The target is a DUF3127 domain-containing protein. Its binding site consists of a face of β-strands, a short helix and nearby loops, and the binder is a 79-residue minibinder with two helices. All structures and binding outcomes described here are computed, and none has been measured.

Target sequence: MSFEITGKLIVKYNTVQRSETFKTREFVIEKSDDINGRVINNYIKFQSVQDRTGIVDRFNEGENVKVYFNIKGTRWEKEGKVNYITNLDAWRMESVMAAPAPGADPMPNYNTPQTPAPGNDGGDDLPF

Starting binder: SRLRRRLRALIALSEALNKFGSRFDRIMDRFFDRARRAGLVNEETRRLYRAFMRIAEAIYEFIDEIQAEIEALERELAQ

Here is the predicted structure of the unmutated complex.
Amino acid sequence: MSFEITGKLIVKYNTVQRSETFKTREFVIEKSDDINGRVINNYIKFQSVQDRTGIVDRFNEGENVKVYFNIKGTRWEKEGKVNYITNLDAWRMESVMAAPAPGADPMPNYNTPQTPAPGNDGGDDLPF
Amino acid sequence: SRLRRRLRALIALSEALNKFGSRFDRIMDRFFDRARRAGLVNEETRRLYRAFMRIAEAIYEFIDEIQAEIEALERELAQ
Repeated sequence: MSFEITGKLIVKYNTVQRSETFKTREFVIEKSDDINGRVINNYIKFQSVQDRTGIVDRFNEGENVKVYFNIKGTRWEKEGKVNYITNLDAWRMESVMAAPAPGADPMPNYNTPQTPAPGNDGGDDLPF
Repeated sequence: SRLRRRLRALIALSEALNKFGSRFDRIMDRFFDRARRAGLVNEETRRLYRAFMRIAEAIYEFIDEIQAEIEALERELAQ
């Protein structure tokens, strides 16, 4: 199941070669929400793997972007201690324009509570 | 061994699928960037975009399935 979020790209880390056949890259999105007149910022780290490590290349820090991702959870044990790690596995990024058609995912799949997007000019939250 | 041959084949498939997914993403970006620049933002192009997105998701879901199989074989071979 895939998720999406919109926010400001604030950090791009370098690609890390984990093994001969596996590489990862992380980046951070600042999600700002206005709740009862108060601005709340969340800093959300994403990870891309393999060739998807390149999806962030064409965006600059400071840009507003839409990130498509899966929620991945890993359980691993080291020295008798069990660890659970959650990764937000990003597989696609798009520009977000302050366009007259901001808004909803082009898919009819509505998997989270959200305020309806203003101006359903085609019913989609597309970059064009 | 038979298991090791299968593992190598799955790794090769994973590499090919990752490259294919990356190429597919670039094609999608290029096509829809051109459409937007040309002012072609309408119901037809939005429908095409949703179709491209479904294909992209399927590609990466398949890659994830292959990776899970690779990891399962690696665990089996480690016994």

Each round makes one or more replacements in the working design, the best binder so far.

Round 1 makes D64->S in helix 2, where the aspartate forms a salt bridge with target K72 but lies near the like-charged target D89. The replacement hardly moves predicted binding and is set aside. Serine hydrogen-bonds to K72, so relief from repulsion may offset the lost salt bridge.

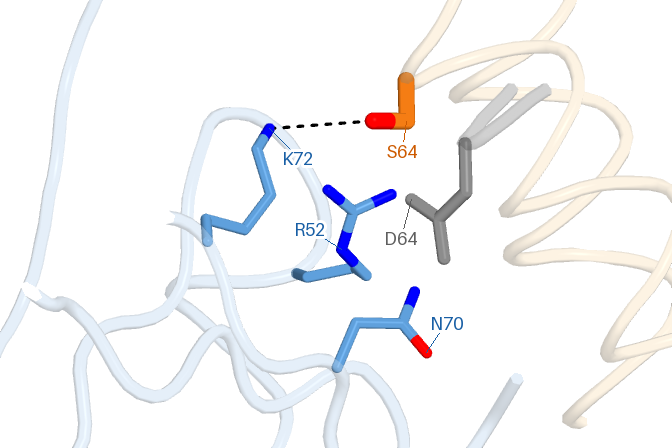
D64->S beside target R52, N70 and K72, with the old side chain gray, the new one orange and target residues blue. Throughout, dashed lines are the polar contacts of just the one model drawn; the text goes by what most predictions agree on, which may be fewer bonds.

Round 2 tries D29->W in helix 1, removing salt bridges to target R58 and R92. Predicted binding strength seems level with the working design, so D29 stays. Tryptophan rests against target R58 and Y110 in a shifted pose, apparently an even trade of charge pairing for packing.

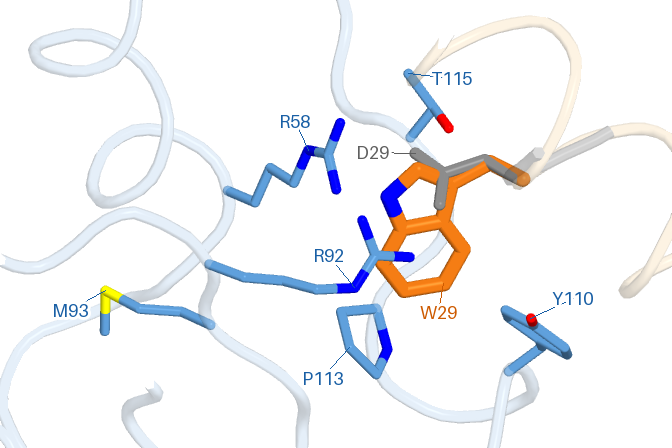
D29->W near target R58, R92 and Y110, with the old binder overlaid on the new pose.

Round 3 tests M28->D/R50->H. Binder M28 lies against target R92, while R50 has no lasting contact. Introducing the pair is expected to lower binding, and it is dropped. The variant has no reliable placement on the target, so contacts cannot say which replacement is responsible.

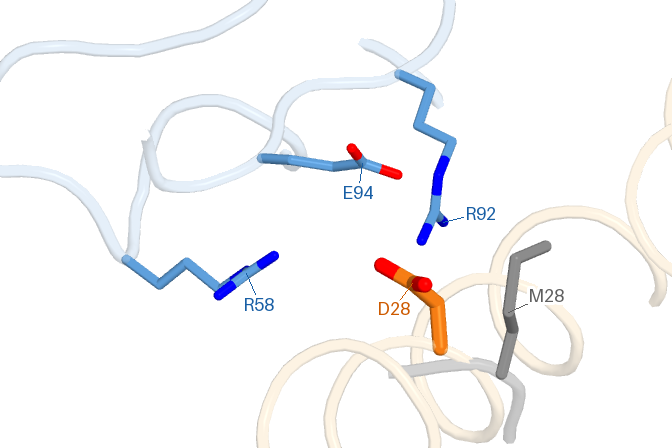
M28->D overlaid on the earlier pose, near target R58, R92 and E94.

Round 4 makes E57->N in helix 2, where glutamate hydrogen-bonds to target S2 and touches target W91. This improves predicted binding and enters the working design. Asparagine stays against W91 and hydrogen-bonds to both it and target N70, while binder Y49 gains a hydrogen bond to target R92. A shorter, neutral amide that can both donate and accept probably fits these neighbours better.

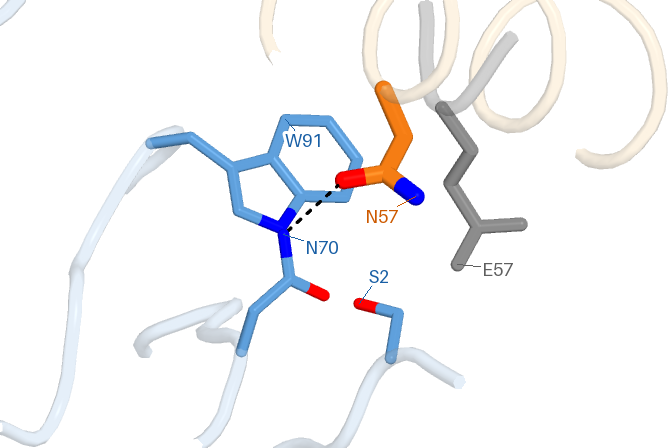
E57->N among target S2, N70 and W91.

Round 5 tries S14->Q at a helix 1 position with no regular target partner. Modelled binding is stronger than for the working design, and Q14 is kept. Glutamine hydrogen-bonds to target Q50, likely spanning a gap too wide for serine.

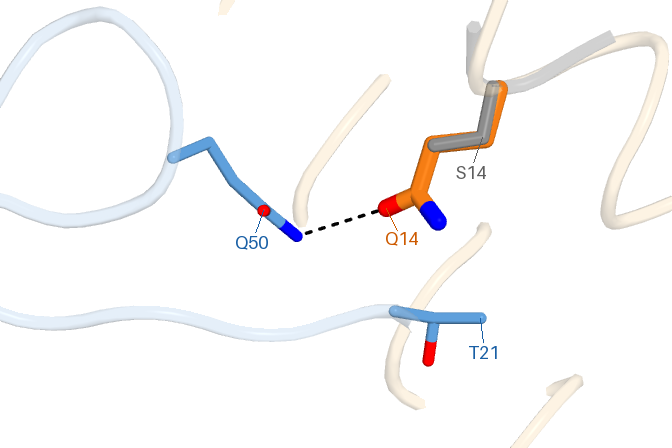
S14->Q beside target T21 and Q50.

Round 6 tests F32->V/R50->L. Binder F32 leans on target F128, and R50 only grazes target L126. Introducing both is predicted to raise binding, so both carry forward. V32 meets target P127 and F128, L50 settles against L126, and binder F31 also reaches F128. Better nonpolar packing with the target's C-terminal tail is a plausible cause, though neither replacement is tested alone.

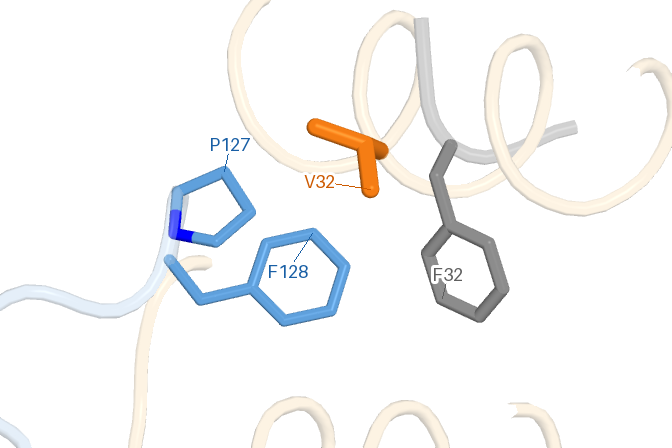
F32->V beside target P127 and F128.

Round 7 makes K19->Y/Q67->H. Binder K19 brushes target D51, while Q67 hydrogen-bonds to target T21 and Q50 and lies against T21 and F22. The pair greatly impairs predicted binding and is discarded. Y19 remains marginal, and H67 keeps only the F22 contact. The lost hydrogen bonds suggest a cause, but a cost from Y19 cannot be excluded.

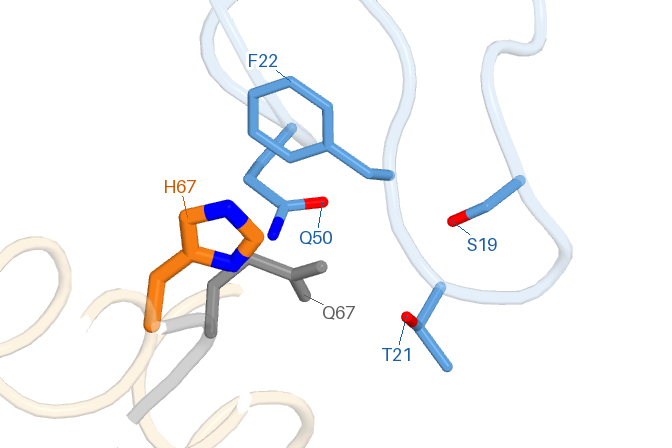
Q67->H among target S19, T21, F22 and Q50.

Round 8 tries A35->V/E71->F. Binder A35 touches target F128, and E71 has no consistent partner. Computed binding strength seems about level with the working design, so neither is kept. V35 still touches F128 and F71 reaches target F22, but the added packing brings no evident net benefit.

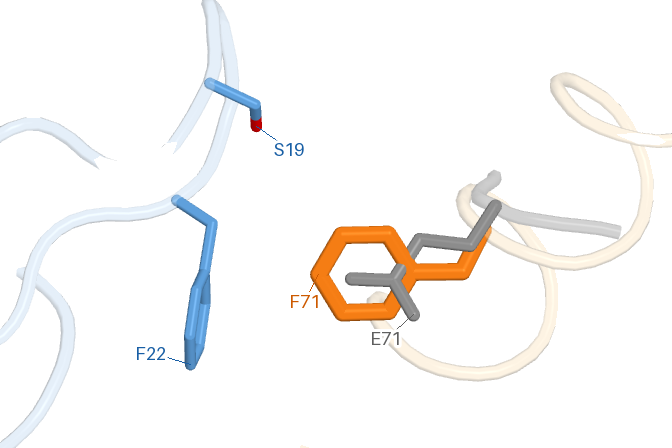
E71->F near target S19 and F22.

Round 9 tests D29->E, lengthening the acid that pairs with target R58 and R92. Introducing it is expected to lower binding, and D29 remains. Glutamate keeps those salt bridges, but binder D25 loses its own to R92. The extra length may disturb how the neighbouring acids share that arginine.

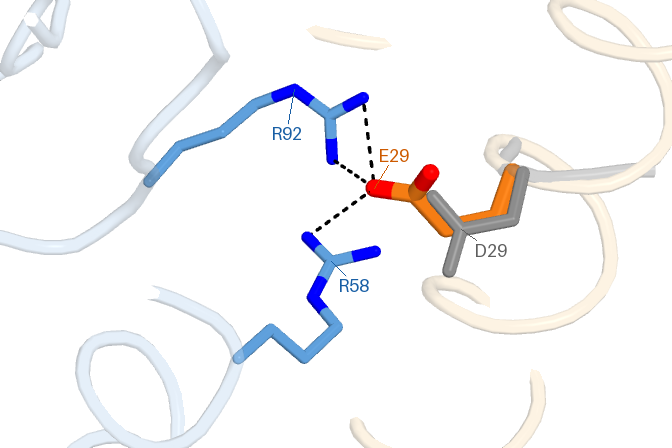
D29->E beside target R58 and R92, with the old binder overlaid on the new pose.

Round 10 makes G21->S in helix 1, where glycine has no persistent target contact. Predicted binding falls sharply, and G21 stays. No dependable pose emerges to explain the loss. One possibility is that this position has little room for a side chain.

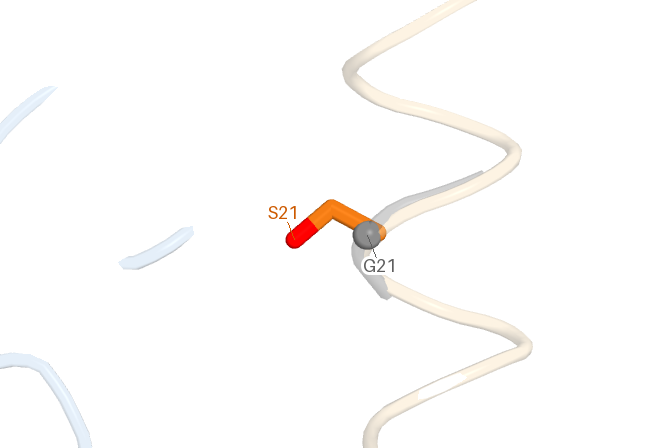
G21->S overlaid on the earlier pose, with no target residue close enough to draw.

Round 11 tries Y60->H/E71->F in helix 2. Binder Y60 lies against target R52 and W91, while E71 lacks a steady partner. Modelled binding is far weaker than for the working design, and the pair is dropped. H60 touches the same residues in a shifted pose, and F71 again meets target F22. Since F71 is tolerated in round 8, suspicion falls on histidine, whose smaller ring may cover R52 and W91 less well.

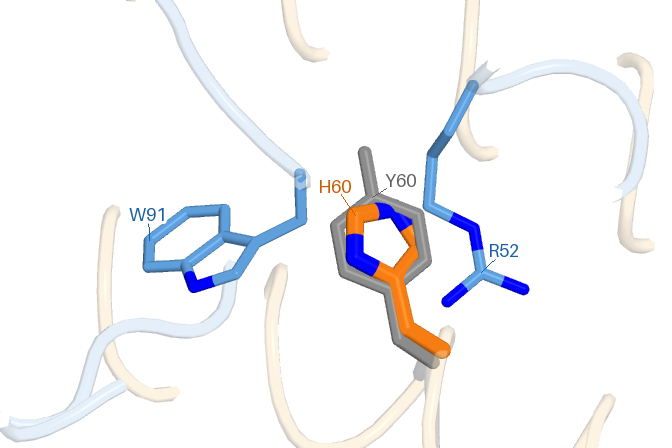
Y60->H beside target R52 and W91, with the old binder overlaid on the new pose.

Round 12 tests E15->R/G21->S, at two helix 1 positions without regular target contacts. Introducing them is predicted to lower binding greatly, so neither is kept. R15 finds no lasting partner, while S21 hydrogen-bonds to target R52. Given round 10, serine alone could account for the loss, despite its new bond.

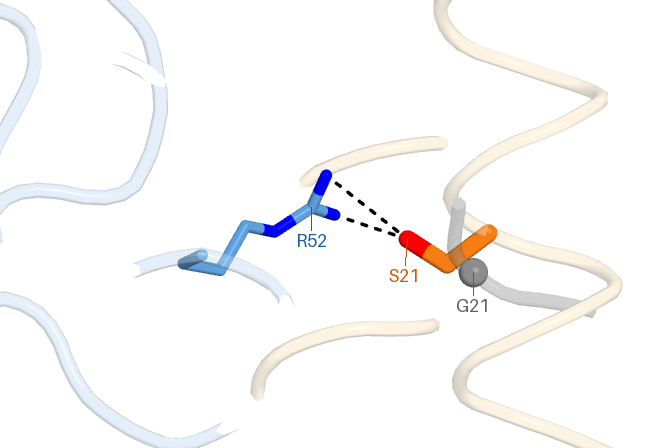
G21->S beside target R52.

Round 13 makes A56->S/Y60->H. Binder A56 skims target W91, and Y60 rests on target R52 and W91. The pair severely impairs predicted binding and is discarded. The variant cannot be placed with confidence. A second large loss involving H60 supports a preference for tyrosine, although a polar serine beside W91 may also contribute.

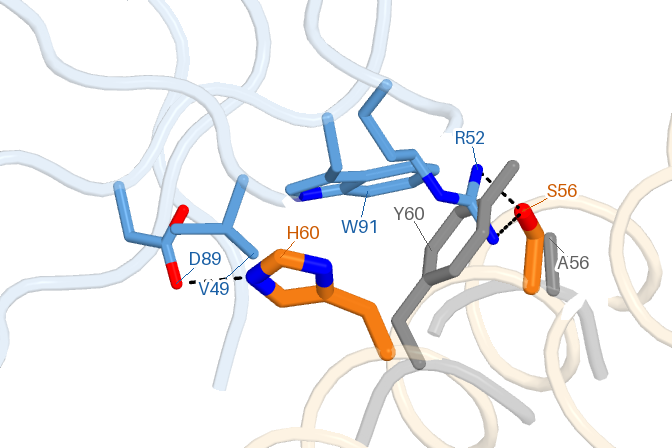
A56->S/Y60->H near target V49, R52, D89 and W91.

Round 14 tries V32->L/M53->L. Binder V32 contacts target P127 and F128, and M53 contacts target Y68 and W91. Predicted binding strength is higher than for the working design, which takes on both leucines. As the pose shifts, L32 moves onto target E94, L53 keeps the methionine's partners, and binder A56 closes against W91. The pair may seat the helices more snugly on the strands, but the credit cannot be divided.

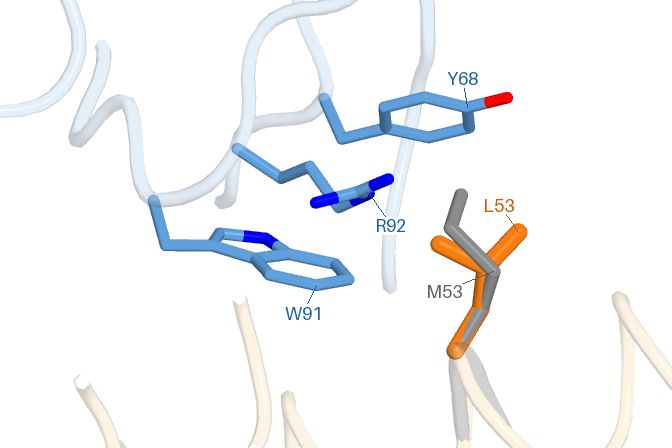
M53->L near target Y68, W91 and R92, with the old binder overlaid on the new pose.

Round 15 tests L32->Y, replacing the leucine that touches target E94. Introducing it is expected to lower binding by a large margin, so L32 stays. Tyrosine holds no steady contact, binder D25 loses its backbone hydrogen bond to target R92, and binder A56 comes away from target W91. The larger, more polar ring probably does not fit this pose.

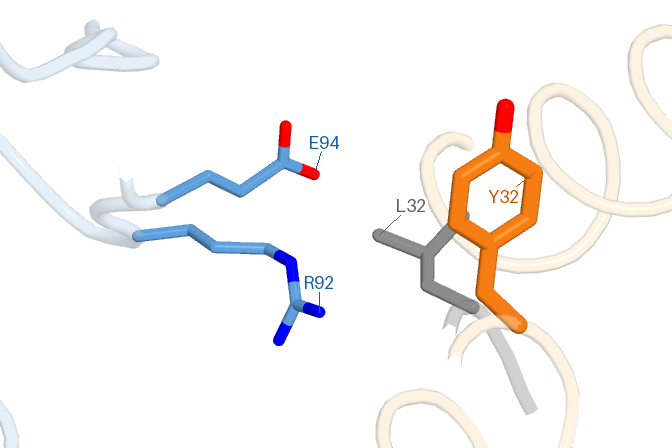
L32->Y near target R92 and E94.

Round 16 makes I63->F in helix 2, where isoleucine only grazes target Q50 and R52. Predicted binding scarcely moves, and I63 remains. Phenylalanine lies against target V49 and Q50, and binder N18 gains hydrogen bonds to target D51. However, binder I11 leaves target T21 and binder D25 loses its bonds to target R92, so gains and losses appear to cancel.

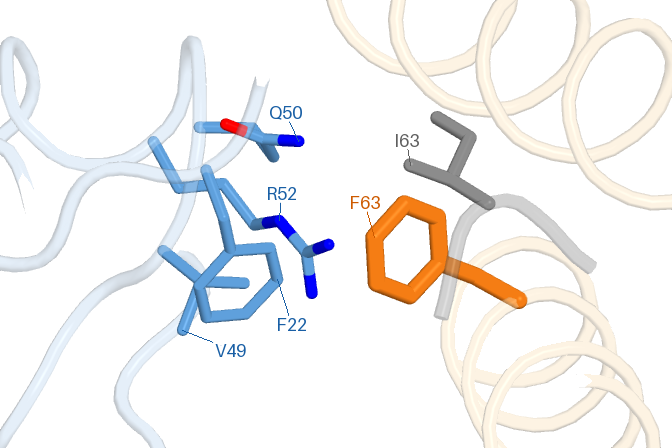
I63->F among target F22, V49, Q50 and R52.

The best design is the one from round 14, carrying S14->Q/F32->L/R50->L/M53->L/E57->N relative to the start. It is predicted to bind far better than the starting binder, with a confidently modelled interface.

Final binder: SRLRRRLRALIALQEALNKFGSRFDRIMDRFLDRARRAGLVNEETRRLYLAFLRIANAIYEFIDEIQAEIEALERELAQ

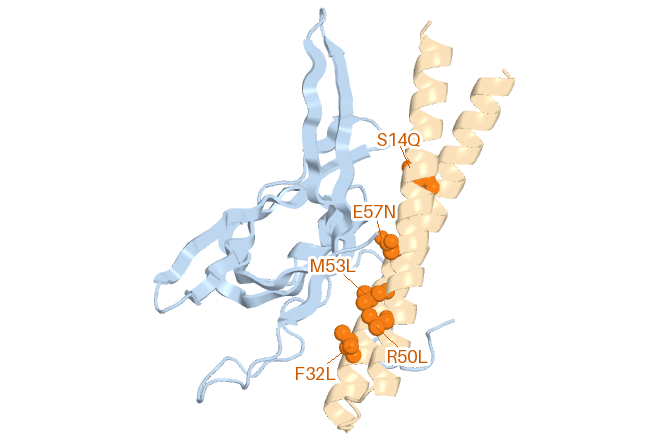
The whole final complex, with the target pale blue, the binder pale orange and side chains that differ from the start as orange spheres.

The predictions favor a binder whose helix 2 gathers around target W91, with leucine at 53, alanine at 56, asparagine at 57 and tyrosine at 60. Polar residues flank this patch: binder Y49 hydrogen-bonds to target R92 and E94, binder E61 and D64 pair with target K72, and binder Q67 hydrogen-bonds to target T21 and Q50. On helix 1, they favor aspartates at 25 and 29 facing the basic patch of target R58 and R92, with binder M28 and L32 supplying packing. Glutamine at 14 and leucine at 50 also come from favorable rounds, though neither holds a steady contact in the final model.

The predictions argue against serine at binder position 21, a longer acid at 29 and tyrosine at 32. Histidine at 60 or 67 and aspartate at 28 are also suspect, on the evidence of paired replacements only. Aromatic side chains at 29, 63 or 71 make new contacts without a predicted gain in binding, so an added contact is best judged by what happens to the rest of the interface.